# Side-chain swaps in a minibinder against DNA polymerase III subunit chi

The target is DNA polymerase III subunit chi from a Deltaproteobacteria bacterium.

Target sequence: MRAYDGERDTLENGKYMTNLKIRADFFEVVSIKWELALCKYIEDAVERGERIYIWAESSQLAEYLDDLLWTYNESSFIPHARWNDCDISEPVAIGTTPGNPNDAMRLVVAGRVDPEQLCTGIEDYSYLVDFVQKRDESLTMHARARWSALSKAGVSVEFNAEADG

Starting binder: GIDREEHREIVRELREEYKEQREKFEEEKEEAIEEAEGDDDDLAEEIEELEEEYVEKVAVLMVELKEAKKELKEEQKQ

Predicted starting complex, target first:
Amino acid sequence: MRAYDGERDTLENGKYMTNLKIRADFFEVVSIKWELALCKYIEDAVERGERIYIWAESSQLAEYLDDLLWTYNESSFIPHARWNDCDISEPVAIGTTPGNPNDAMRLVVAGRVDPEQLCTGIEDYSYLVDFVQKRDESLTMHARARWSALSKAGVSVEFNAEADG
Amino acid sequence: GIDREEHREIVRELREEYKEQREKFEEEKEEAIEEAEGDDDDLAEEIEELEEEYVEKVAVLMVELKEAKKELKEEQKQ
């Protein structure tokens, strides 16, 4: 006998918040600026062969990060491009809207991305990376809002304290 | 091995080559689009071929970066 539970069977399909299998890492940043920590993270990930989409809060920040990835370390080489509605071939793409223009498994949140929009834009990713700038109250409050929204959506969220040395 | 100045020069050259290849790729895409005049099937295939060539060229640059970093690390350990 098959006990039909149509409302229970659609629970997993209708509750997208519990279907997310995403690992989210929030990295504490104290001794350096979060933008530099982001660049170092990107460099390490690309060296491992990973592809990344950077979701920046605004076009101004996206432009800044686009330039920063070239200038933060004269010994680095991180192929990257801005996303303008076309697919991106580079291992790193930078945009300001939800999506996955370069077939990335890692989403890097840059700045004050709206927590509600973030939760609707992450289903194609396995990993999410975010930064908490401890000495900036506004950035810290926004990061906490994103943490809370992701946690309520069922994302596995981990806090990573800045290494002592 | 190589020293830090040689490594920096290699990275600078890789960056210049990447920017040239990206610019060439974008120009070739624009030319293909302009020449297509409504033949979407041929255009999509041509763009895909251009993307494959570009991706391979970038992959070669990434291999060169890895080799340069390996040589730098070997020199620093001596």

Every structure and binding outcome described here is a computational prediction rather than a measurement.

## The binder's first helix and target Trp70

The p.Arg15Tyr mutant is built from the starting design, the initial running best, and is predicted to be a much weaker binder. Arg15, in the binder's first helix, hydrogen bonds to the backbone of target Trp70, Asn73 and Ser76 and to the Ser76 side chain, while resting against Trp70, Glu74 and Phe77. The mutant cannot be placed reliably on the target. A rigid phenol probably cannot replace a flexible side chain whose tip donates hydrogen bonds in several directions.

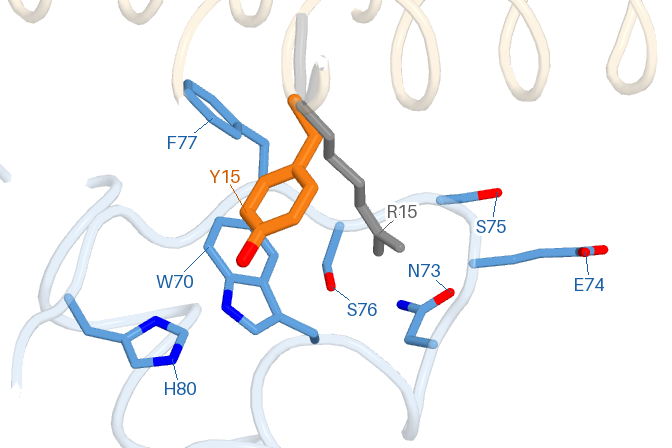
The p.Arg15Tyr mutant laid onto the earlier design's pose, with the old side chain gray, the new one orange, and target residues including Trp70, Asn73 and Ser76 blue. These views use one predicted model apiece and draw its polar contacts as dashes; some don't hold up in repeat predictions, and the text doesn't count them.

The p.Arg15Lys mutant is expected to bind far less tightly than the running best. Lysine keeps the charge, the backbone bonds to target Trp70 and Ser76, and the packing on Trp70 and Phe77. It gives up Asn73, Glu74 and the Ser76 side chain, which may matter in this version of the binder.

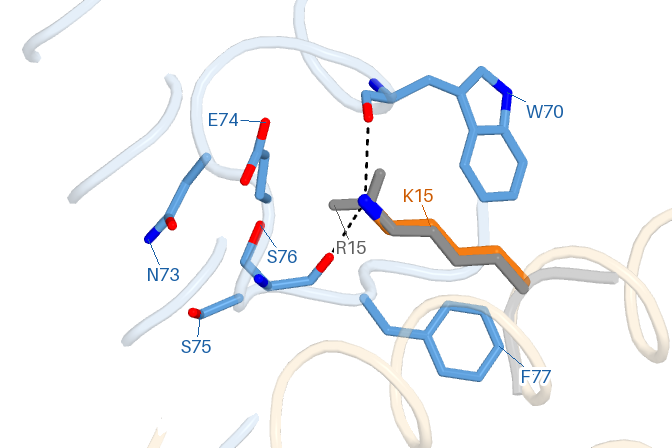
The p.Arg15Lys swap with target Trp70 and Asn73 through Phe77.

Introduced into the running best, p.Arg4Pro + p.Tyr18Trp severely impairs predicted binding. Binder position 4 has no lasting target contact with either residue. Tyr18 lies against target Trp70, Phe77, Pro79 and Glu90 and hydrogen bonds to Glu90 and the His80 backbone; tryptophan retains only the packing on Trp70, Phe77 and Pro79. Losing the hydroxyl is a plausible cause, although proline may also disturb the first helix.

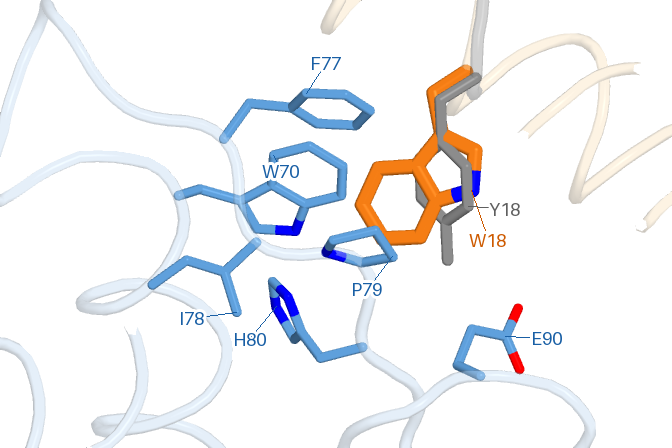
The p.Tyr18Trp swap with target Trp70, Phe77, Pro79, His80 and Glu90.

## Target Phe77 and the neighboring glutamates

The p.Leu61Pro mutant is modelled as a far worse binder than the running best. Leu61, in the binder's second helix, sits against target Phe77, and with proline no dependable binding arrangement emerges. Proline lacks a backbone amide hydrogen, so it probably distorts the helix as well as removing leucine's nonpolar surface.

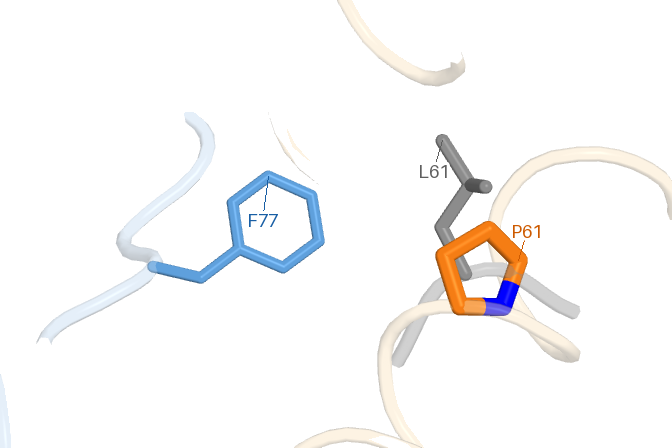
The p.Leu61Pro swap beside target Phe77.

Built from the running best, p.Arg8Leu is predicted to be the stronger binder and is carried forward. Arg8 of the first helix lies against target Glu74 and forms a salt bridge with it. Leucine still touches Glu74 and adds Ser75, while binder Arg4, a turn away, takes over the salt bridge. The binder thus appears to gain packing without sacrificing the charge pair.

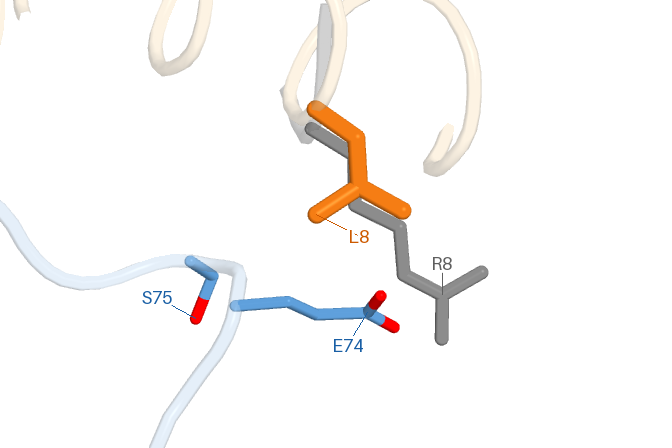
The p.Arg8Leu swap with target Glu74 and Ser75.

The p.Lys66Met + p.Lys69Tyr mutant is expected to bind much less tightly than the running best. Both positions lie in the second helix, where Lys69 forms salt bridges with target Glu43 and Glu47 and Lys66 has no stable partner. Neither replacement engages the target. Losing the positive charge beside these glutamates is the likelier cause, but the swaps are not tested separately.

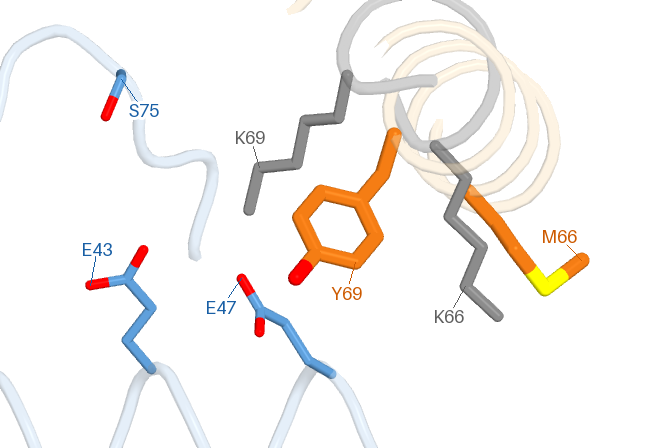
The p.Lys66Met + p.Lys69Tyr swaps with target Glu43, Glu47 and Ser75.

The p.His7Phe swap boosts predicted binding, and this mutant becomes the running best. His7, early in the first helix, only grazes target Ser75, whereas phenylalanine settles against it. The larger, less polar ring presumably covers this part of the target loop better.

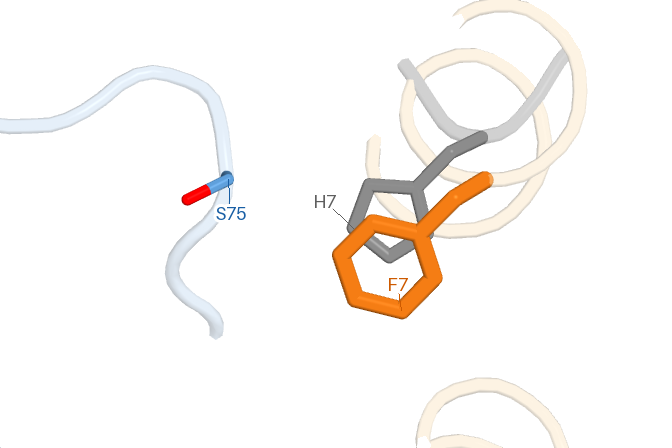
The p.His7Phe swap beside target Ser75.

## The target loop from Ser75 to Pro79

The p.Tyr18Gln mutant is modelled as a much worse binder than the running best and has no reliable placement on the target. Glutamine can form hydrogen bonds, but lacks the ring that rests on target Trp70, Phe77 and Pro79, and is probably too short to reach His80 and Glu90 as tyrosine does. Together with the tryptophan mutant, this suggests that both ring and hydroxyl matter.

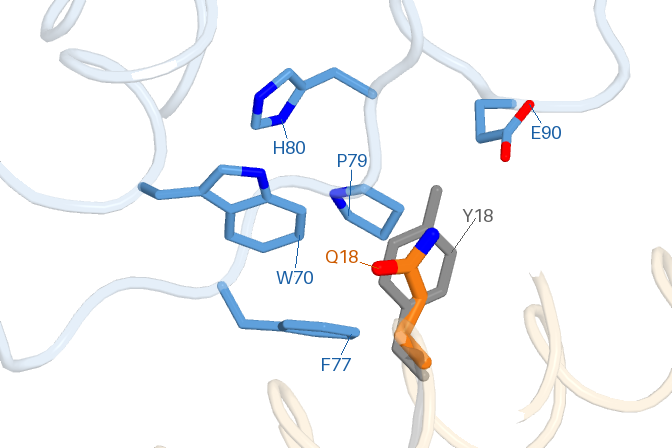
The p.Tyr18Gln swap with target Trp70, Phe77, Pro79, His80 and Glu90.

Derived from the running best, p.Leu14Pro + p.Leu65Met is predicted to be by far the weaker binder. The two leucines contact target Phe77 from different helices; Met65 maintains that contact, while Pro14 almost loses it. Binder Arg15 and Lys69 gain bonds to the target backbone, but Leu8 leaves Ser75 and Arg15 releases the Ser76 side chain. These shifts are consistent with proline distorting the first helix, though methionine may contribute.

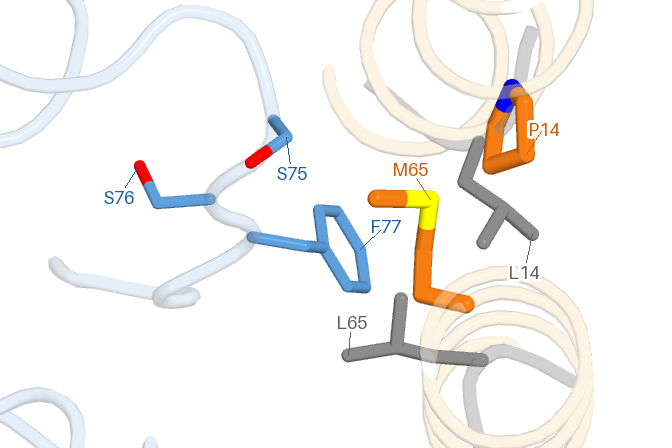
The p.Leu14Pro + p.Leu65Met swaps with target Ser75, Ser76 and Phe77.

The p.Leu14Phe mutant is expected to bind about as tightly as the running best and is not retained. Phenylalanine lies against target Phe77 as leucine does, and binder Glu51 gains packing and a hydrogen bond at target Ser89 without evident benefit. Position 14 seems to accept either bulky hydrophobic side chain.

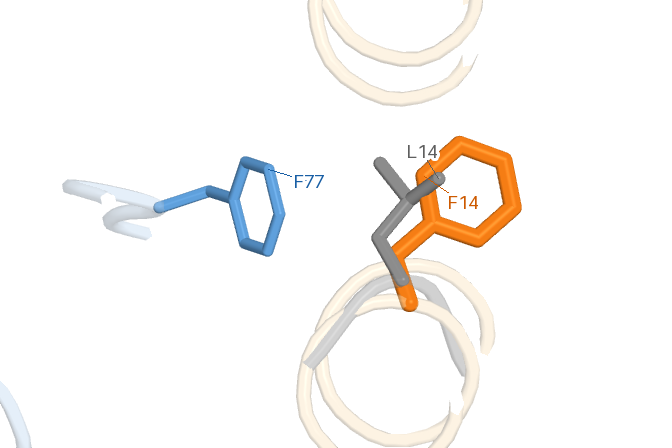
The p.Leu14Phe swap beside target Phe77.

Placed in the running best, p.Leu65His + p.Lys66Leu strengthens predicted binding, and both swaps are kept. His65 preserves leucine's contact with target Phe77, adds Ser76 and hydrogen bonds to the Ser75 backbone. Leu66 rests against target Glu47, where lysine had no lasting contact, and binder Arg15 gains a bond to the Glu74 backbone. A polar ring plausibly suits a site where an aromatic side chain adjoins exposed backbone, but neither swap can be credited alone.

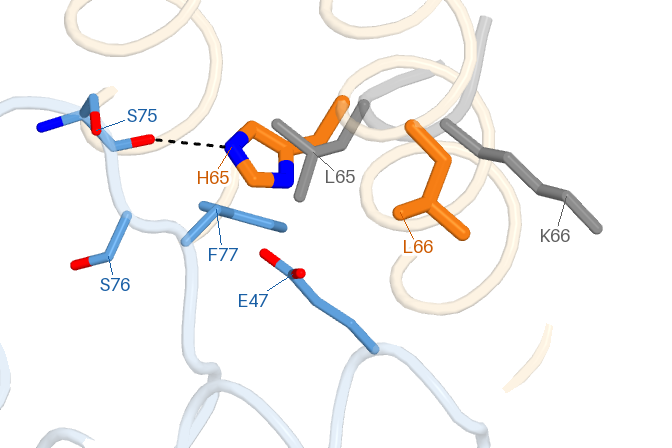
The p.Leu65His + p.Lys66Leu swaps with target Glu47, Ser75, Ser76 and Phe77.

## The first helix and the interface margins

The p.Arg22Lys mutant is modelled as a far worse binder than the running best. Arg22 of the first helix hydrogen bonds to the backbone of target His80 and lies against Ala81, both in a strand. With lysine, the complex has no trustworthy arrangement. Charge alone appears insufficient, and arginine's reach and flat guanidinium group may be needed.

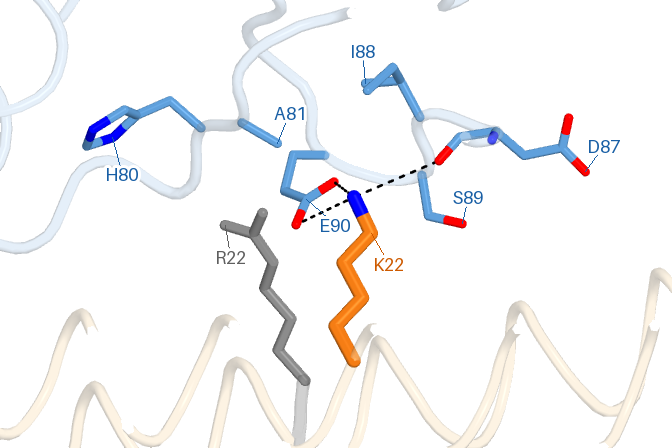
The p.Arg22Lys swap with target His80, Ala81 and Asp87 through Glu90.

Made from the running best, p.Arg12Ala + p.Arg15Lys is predicted to be neither appreciably stronger nor weaker, and is set aside. Binder position 12 has no stable target contact before or after. Lys15 again holds target Trp70, Ser76 and Phe77 while losing Asn73, Glu74 and the Ser76 side chain, this time without a clear penalty.

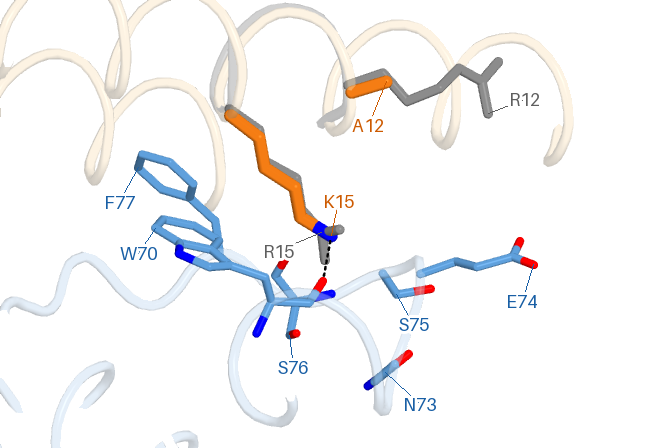
The p.Arg12Ala + p.Arg15Lys swaps with target Trp70 and Asn73 through Phe77.

The p.Asp3Thr mutant is expected to bind roughly as tightly as the running best, which stands. Position 3 lies in the loop before the binder's first helix, and neither residue engages the target, so removing the charge probably matters little.

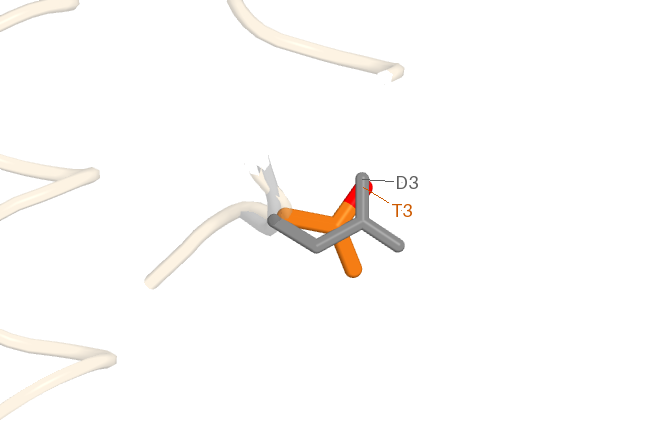
The p.Asp3Thr swap, with no target residue close enough to be drawn.

The p.Glu51Leu swap leaves predicted binding essentially unaltered and is not adopted. Both side chains only brush target Ser89 from the second helix. Binder Tyr54 loses its packing on Ser89 and Arg15 its bond to the Glu74 backbone, suggesting that these contacts are dispensable here.

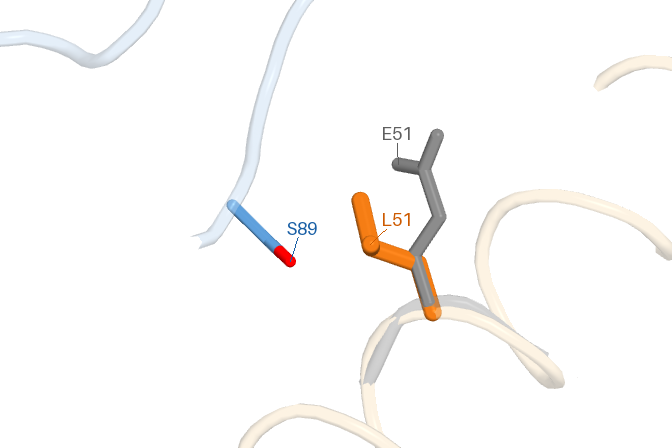
The p.Glu51Leu swap beside target Ser89.

Tested alone on the current design, p.Arg15Lys is modelled as about as good a binder as the running best, which keeps arginine. This shows that the tolerance does not require Ala12. Lysine makes the same contacts as when it was so costly in the starting design, so its own contacts do not explain the difference. The swaps retained since then may make the binder less dependent on Arg15.

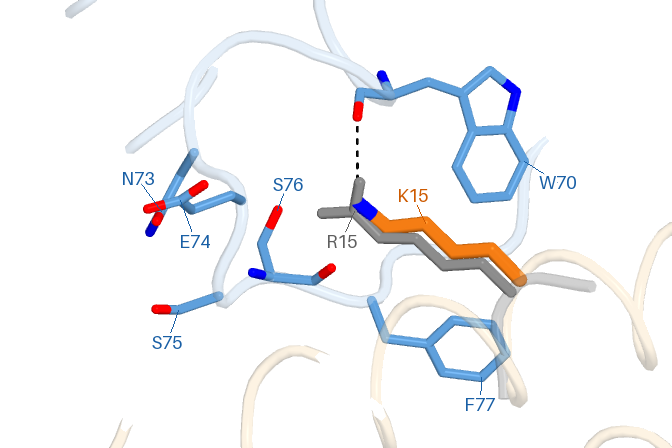
The p.Arg15Lys swap with target Trp70 and Asn73 through Phe77.

Built from the running best, p.Lys29Arg is predicted to bind with similar strength and is not carried forward. The swap conserves charge at a first-helix position where neither side chain has a lasting hold on the target.

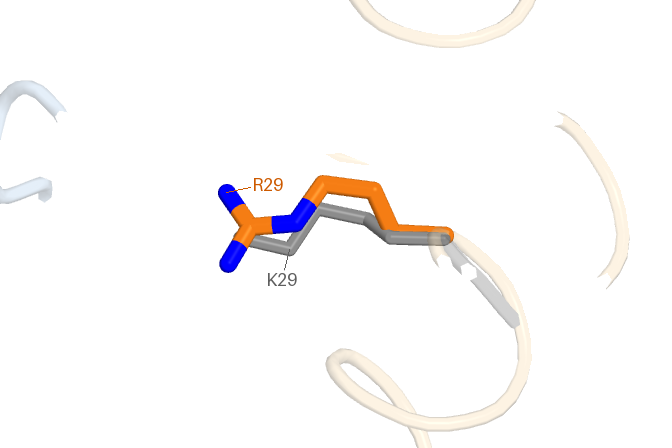
The p.Lys29Arg swap, with no target residue close enough to be drawn.

The p.Val11Arg + p.Tyr18Ile mutant is expected to bind far less tightly than the running best. Binder Val11 rests on target Ser75; arginine instead lies against Glu74 and Ser76 and bonds to the backbone of Trp70, Glu74 and Ser76. Meanwhile, binder Arg15 loses its bonds to Trp70 and Asn73, and Leu8 leaves Ser75. Ile18 keeps target Phe77 and Pro79 but loses Trp70, His80 and Glu90, although binder Arg22 gains a salt bridge with Glu90. Both competition between Arg11 and Arg15 and the missing tyrosine could contribute.

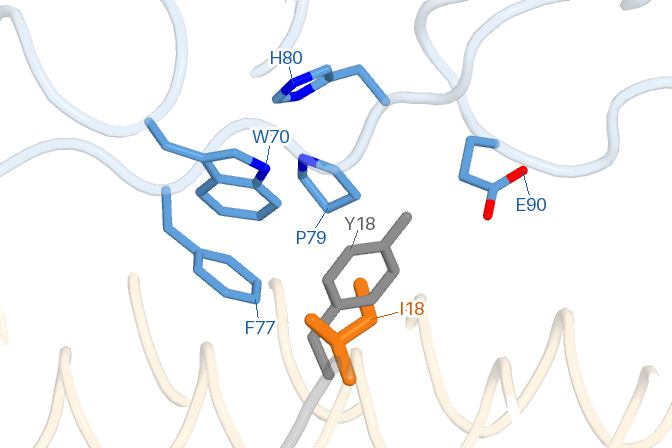
The p.Tyr18Ile swap with target Trp70, Phe77, Pro79, His80 and Glu90.

## The whole interface

The best design carries p.His7Phe + p.Arg8Leu + p.Leu65His + p.Lys66Leu. It is predicted to bind far better than the starting design, with a confidently modelled interface.

Final binder: GIDREEFLEIVRELREEYKEQREKFEEEKEEAIEEAEGDDDDLAEEIEELEEEYVEKVAVLMVEHLEAKKELKEEQKQ

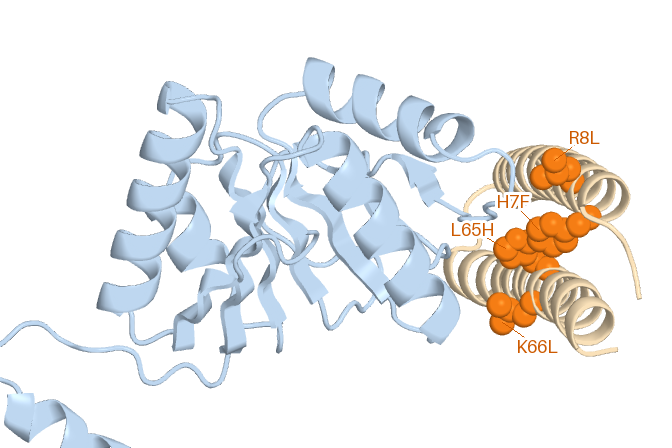
The final complex, with the target pale blue, the binder pale orange and side chains that differ from the start shown as orange spheres.

The predictions favor a hydrophobic cradle for target Phe77 and Pro79, formed by binder Leu14 (or phenylalanine), Leu61 and the unvaried Val58 and Met62. Beside it, they favor Tyr18 for combined ring packing and hydrogen bonding, and Arg22 for the target His80 backbone. Binder Tyr54, also unvaried, bonds to target Glu90. Position 15 suits a long, positive hydrogen-bond donor, with arginine the safer choice and lysine tolerated only in the improved binder.

Around target Glu74 and Ser75, the predictions favor nonpolar packing from binder Phe7, Leu8 and Val11, with Arg4 supplying the salt bridge. On the second helix, they favor His65 paired with Leu66, and a positive Lys69 facing target Glu47. They disfavor proline in the binding helices, tyrosine at 15, lysine at 22 and the tested replacements of Tyr18, while the swaps at peripheral positions 3, 12, 29 and 51 offer no predicted gain.